User: My target is a DUF3168 domain-containing protein. Where does my minibinder sit on it?

Target: MSNQAIAAALAQRLALLNLPTAYENAPFTPVAGQTFIAENFLPVATQAVGIASNSSDNFGGIYQVTVHAPTGSTKGAGYAMAKQVQDHFPRGLVLTYQGQPVTIMQSSQGPSFTDGDRWLVPVSINYRGFA

Starting binder: GDAEIERKVDEFIDKHDVPDILKEGGGSADVLIFLLIKFAKEHKVSLRDQLRYMRIFFKVVLERVKEKFPDDPELIRRVQENARFIIDILEGSQ

Modelled complex:
């Protein structure tokens, strides 16, 4: 199990939404006035605990998908897209990449806030992976 | 050391008006996570160092929220509680 495989599993799942998406470490140029989502991957460092570790928590973290809406758009559209993302990652969902399971533990949608000429709605997805 | 990390966090807070973002975002866990990720990317925090940086980040952020909004005890409480929640989740994922 690697964080690279986990990130791939999450990104592949996100791609199924067919939304305009800024993938982490890939170029993305939004169309003027376009609402888009941006992914960010925050893994937790794993410590070597020996091969007998039974904790899936060694490969956990947060996958955050943030809706970026133009400040001139309605907040309803941004919240609707955030709900679409959240519903796409329901608790208990198991993703598989190269035989490696990634389980969605919980997800939440935060309130919107302003950042530059856009307002943002974050969706936080807590996941766990297995070695 | 920790003092260097605190300086980096202070600079980040000034650059992005972090307490104002938290005020607008109600001190929510999702907004705190957004800010943590932004900080980690801007400072290229390694996977090995994330837990140490995270603890210092939330400590300094909470101090700066208390400083800027001393008359908003609900915001302060939410930031403190939600930072603890995030730490518990991420440490429990070890």

Expert: Its helices lie across the target's strands and adjoining loops. All structures here, and all verdicts on whether binding rises, falls or holds, are computed rather than measured.

User: What do p.Phe85Leu and p.Gly92His do in the binder's helix 5?

Expert: Predicted binding is unchanged. Leu85 loses a faint contact with target Gln106, while position 92 grazes target Arg128 instead of Asp57. The starting binder remains the parent sequence, the best so far, on which each candidate is built.

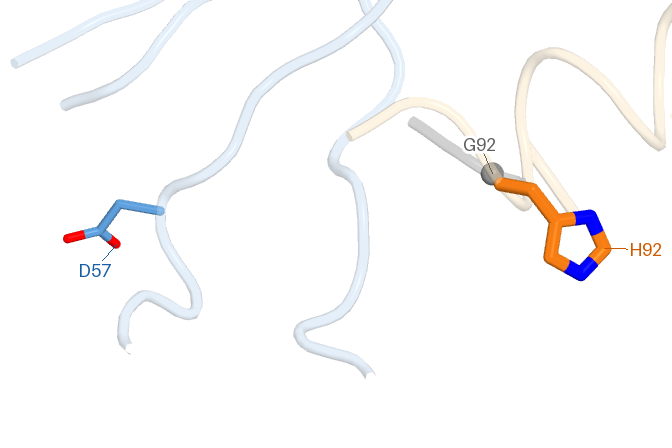
p.Gly92His near target Asp57, with the old residue gray, the new orange and the target blue. Dashes in these pictures mark polar contacts in a single prediction; a bond that most other predictions lack is treated as absent in the text.

User: What about p.Phe34Trp in helix 3 with p.Leu47Val in helix 4?

Expert: This candidate scores above the parent sequence and replaces it. The larger Trp34 ring keeps target Phe113 and Leu120 and adds Gln64 and Asp115. Val47 settles against target Pro43, Val44 and Ala45, a stretch leucine only skims. Either mutation could supply the gain.

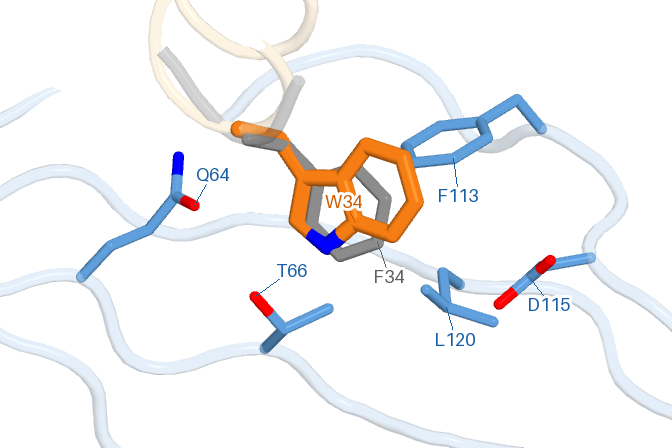
p.Phe34Trp among target Gln64, Thr66, Phe113, Asp115 and Leu120.

User: And p.Trp34Asn with p.Lys41Tyr, both in helix 3?

Expert: Computed binding goes down sharply, and no reliable pose emerges. Losing the broad ring and Lys41's hydrogen bond to target Asn40 may both contribute.

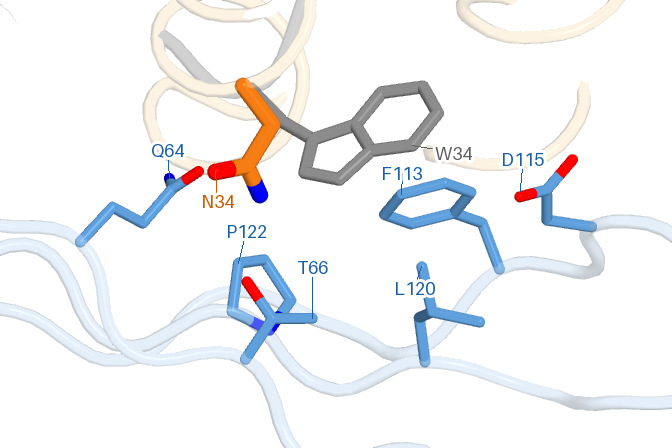
p.Trp34Asn overlaid on the earlier pose, near target Gln64, Phe113 and Leu120.

User: How do p.Asp30Glu in helix 3 and p.Arg48Ser in helix 4 fare?

Expert: The pair is predicted to be neutral and is not kept. The longer Glu30 preserves packing against target Ser108, Gln109, Gly110 and Pro122, but loses hydrogen bonds to Ser124 and Gly110. Ser48 gives up only a marginal contact with target Ala45.

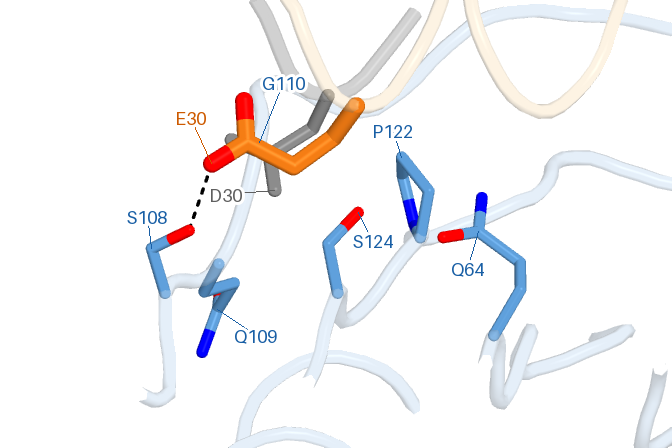
p.Asp30Glu beside target Ser108, Gly110 and Ser124.

User: What happens with p.Asp30Phe, p.Leu36Pro and p.Lys41Met?

Expert: Predicted binding is greatly reduced, with no dependable pose. The original residues meet target Ser108, Leu42 and Asn40, respectively. Proline may disrupt helix 3 midway and phenylalanine may crowd its site, but their effects cannot be separated.

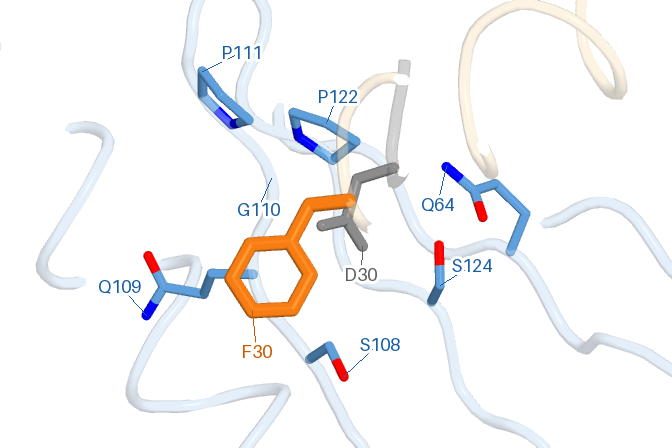
p.Asp30Phe with target Ser108, Pro122 and Ser124.

User: And p.Asp30Ser, p.Trp34Met and p.Leu51Ile?

Expert: This candidate scores far below the parent sequence. Little Ser30 no longer rests against target Ser108 through Gly110, and Met34 retains only target Phe113. In helix 4, position 51 shifts from target Val44 to Ala45. Thinner packing from helix 3 is a plausible cause.

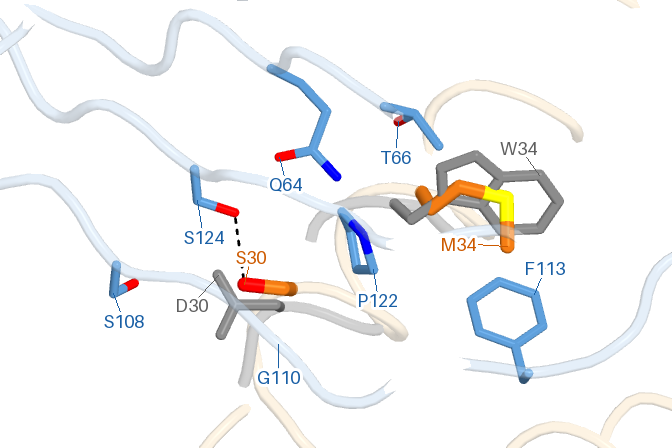
p.Asp30Ser and p.Trp34Met near target Gln64, Ser108 and Phe113.

User: What if p.Asp30Ser comes with p.Leu90Thr in helix 5?

Expert: Computed binding again goes down steeply. Ser30 hydrogen-bonds to target Ser108 and Ser124 yet packs only against Pro122, suggesting those bonds are not enough. Thr90 loses target Gly61 and brings a polar group to hydrophobic Val44 and Ile62, which may also hurt.

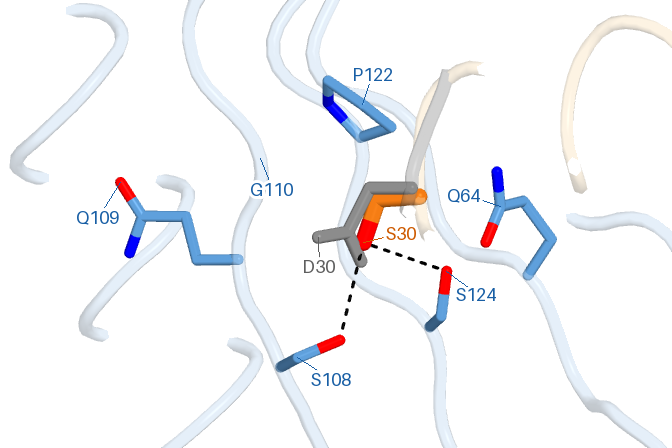
p.Asp30Ser beside target Ser108, Pro122 and Ser124.

User: How about p.Asp30Pro with p.Leu90Phe?

Expert: Predicted binding holds level, so the parent sequence stays. Proline, often tolerated at a helix's start, lacks aspartate's side-chain hydrogen bonds but maintains its packing, hinting that fit matters more than charge. Phe90 adds target Leu42 and Pro43 and could be compensating.

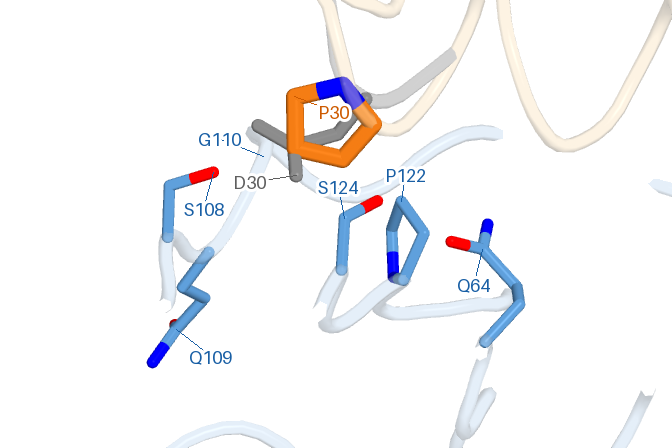
p.Asp30Pro against target Ser108, Gln109, Gly110 and Pro122.

User: And p.Ile89Thr with p.Leu90Tyr?

Expert: These are expected to reduce affinity. The smaller Thr89 nearly loses target Asn126. Tyr90 hydrogen-bonds to the backbone of target Leu42 but leaves Gly61 and Ile62, perhaps a poor trade for nonpolar packing.

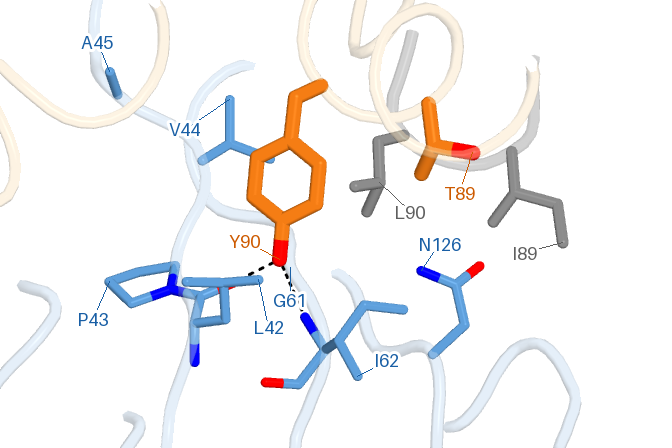
p.Leu90Tyr and p.Ile89Thr near target Leu42, Ile62 and Asn126.

User: What do p.Gly25Ala in helix 2 and p.Met54Ala in helix 4 do?

Expert: Predicted binding is improved, and both join the parent sequence. The contacts do not explain it: position 25 still just brushes target Pro111 and Phe113, and position 54 has no lasting target partner either way. Replacing glycine may steady the helix.

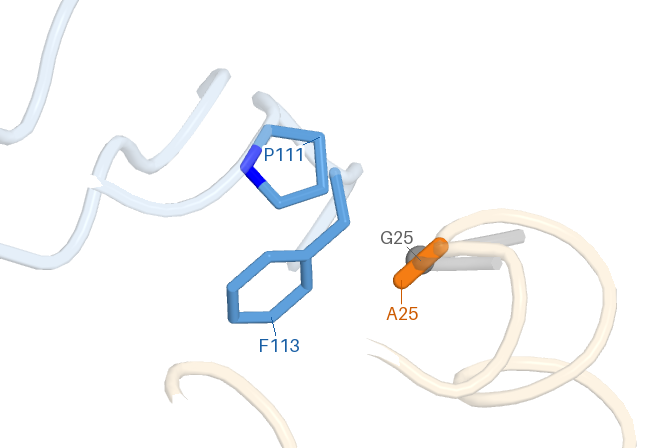
p.Gly25Ala near target Pro111 and Phe113.

User: What about p.Val47Thr with p.Leu51Phe?

Expert: The combination is predicted to be strongly deleterious. Thr47, shaped like valine but polar, keeps target Pro43 and loses Val44 and Ala45. Bulky Phe51 now lies against target Ala45, possibly unsettling the fit of helix 4.

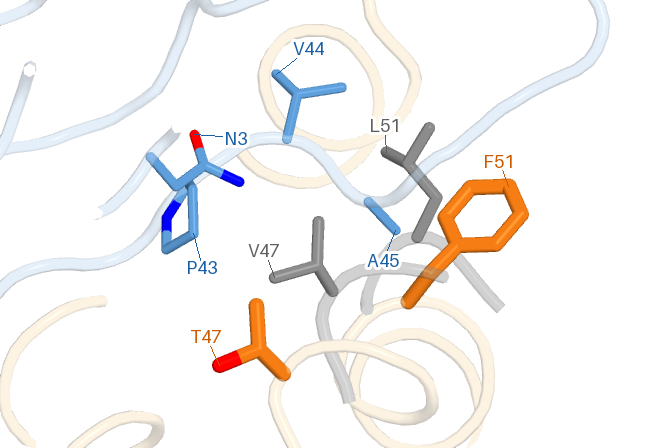
p.Val47Thr and p.Leu51Phe along target Pro43, Val44 and Ala45.

User: And p.Ala40Ile, p.Gln50His and p.Ser93Ala, in helices 3, 4 and 5?

Expert: Computed binding goes up, and all three are carried forward. Ile40 presses on target Leu42, which alanine scarcely reaches. His50 keeps target Leu42 and trades Val44 for Pro43, hydrogen-bonding to its backbone. Ala93 meets target Gly60 and Arg128, where serine has no stable contact. The benefit may be shared.

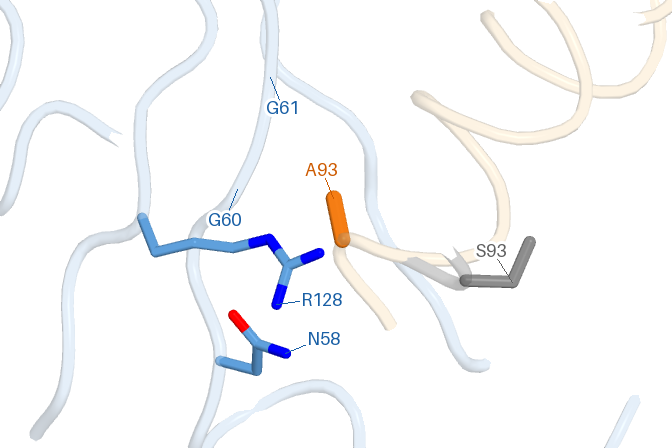
p.Ser93Ala near target Gly60 and Arg128, with the old binder overlaid on the new pose.

User: How does p.Ile21Ala in helix 2 do with p.Trp34Thr?

Expert: It scores far below the parent sequence. Ala21 loses target Phe113. Thr34 still touches that ring and hydrogen-bonds to target Gln64, but drops Thr66, Asp115 and Leu120. Both smaller side chains probably leave useful surface uncovered.

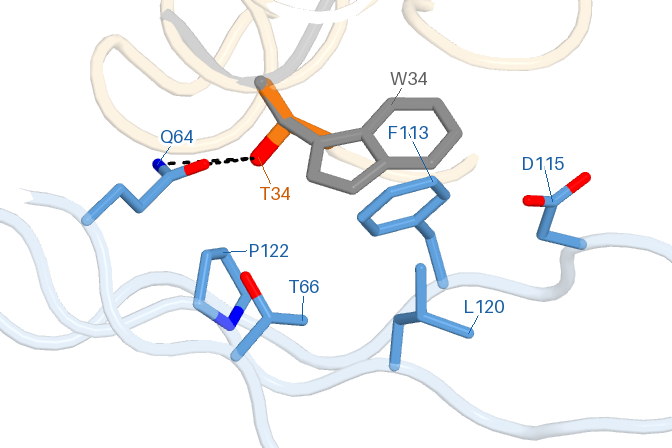
p.Trp34Thr among target Gln64, Thr66, Phe113, Asp115 and Leu120.

User: And p.Ile21Thr with p.His43Asn?

Expert: Expected affinity is about the same, and neither is adopted. Threonine, branched like isoleucine, still reaches target Phe113. Position 43, in helix 3, has no persistent target contact before or after.

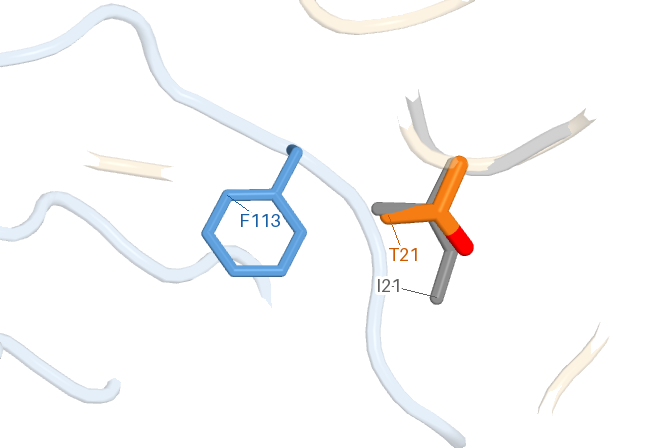
p.Ile21Thr beside target Phe113.

User: What about p.Ser28Asn, in the loop before helix 3, with p.Leu36Met?

Expert: The candidate scores level with the parent sequence, which stays. Asn28 maintains the contact with target Pro111, and Met36, still hydrophobic, maintains the one with target Leu42.

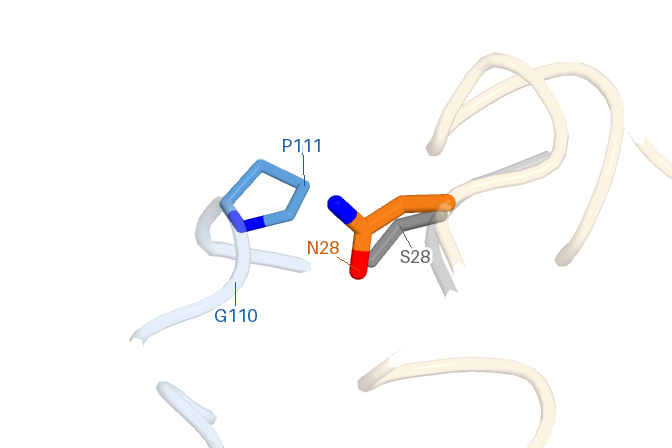
p.Ser28Asn beside target Gly110 and Pro111.

User: And p.Leu36Asn with p.Ile89Leu?

Expert: Predicted binding is unchanged, so neither is retained. Polar Asn36 mostly withdraws from target Leu42, while Leu89 keeps target Ile62 and Asn126 and adds Gln106. The effects may be small or may cancel.

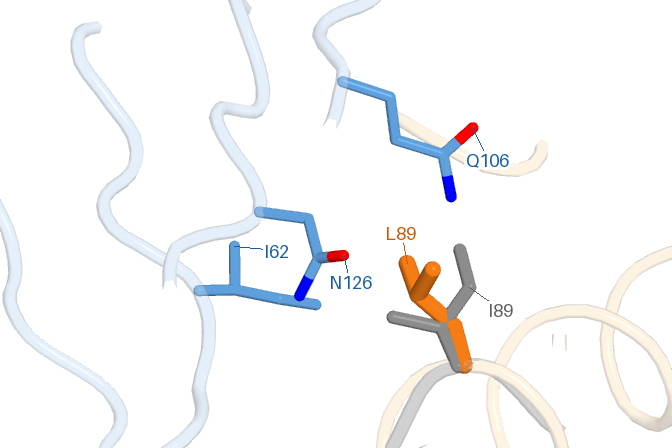
p.Ile89Leu among target Ile62, Gln106 and Asn126.

User: What do p.Ala25Asn and p.Ile37Leu do?

Expert: Computed binding goes down. In helix 3, Leu37 meets the same target residues as isoleucine: Asn40, Leu42 and Gln64. Asn25 loses a light touch on target Phe113. Binder Ile21, Asp30 and Trp34 each shed a packing contact, suggesting a subtle shift in seating.

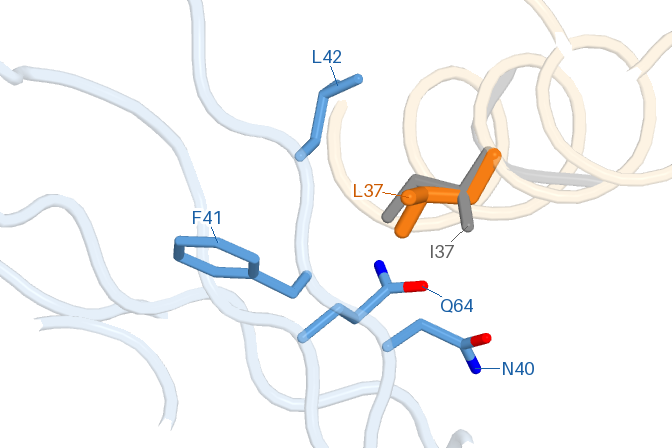
p.Ile37Leu against target Asn40, Leu42 and Gln64.

User: Which design is best overall?

Expert: The one carrying p.Gly25Ala, p.Phe34Trp, p.Ala40Ile, p.Leu47Val, p.Gln50His, p.Met54Ala and p.Ser93Ala. It scores far above the start, with a confidently modelled interface.

Final binder: GDAEIERKVDEFIDKHDVPDILKEAGGSADVLIWLLIKFIKEHKVSVRDHLRYARIFFKVVLERVKEKFPDDPELIRRVQENARFIIDILEGAQ

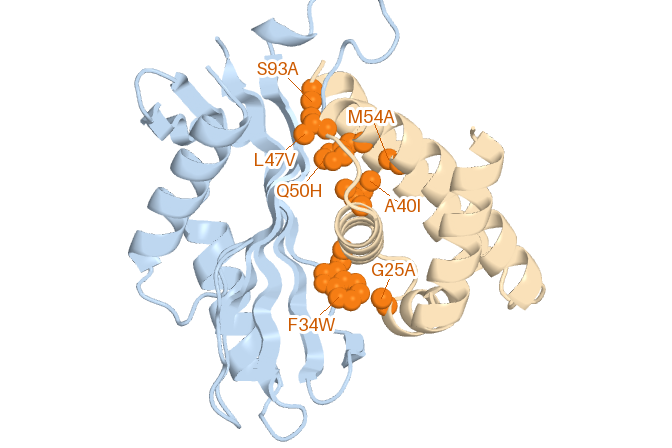
The final complex, with the target pale blue, the binder pale orange and mutated side chains as orange spheres.

User: So what does this target want from a binder?

Expert: The predictions favor broad packing centered on helix 3. That means tryptophan at binder position 34, spanning target Gln64, Phe113 and Leu120, and a residue at 30 that fits against target Ser108 through Gly110, as aspartate, glutamate and proline do. Binder Ile37 and Ile40 cover target Leu42, while binder Ile21, Glu24 and Val31 surround target Phe113.

Around these, they favor binder Val47 and His50 by target Pro43, nonpolar side chains at 89 and 90 against target Ile62, and alanine at 25, 54 and 93.

They disfavor candidates with a smaller residue at 34, serine or phenylalanine at 30, proline midway through helix 3, or polar groups at 47, 89 and 90. Because the mutations come in groups, each single-position preference remains an inference.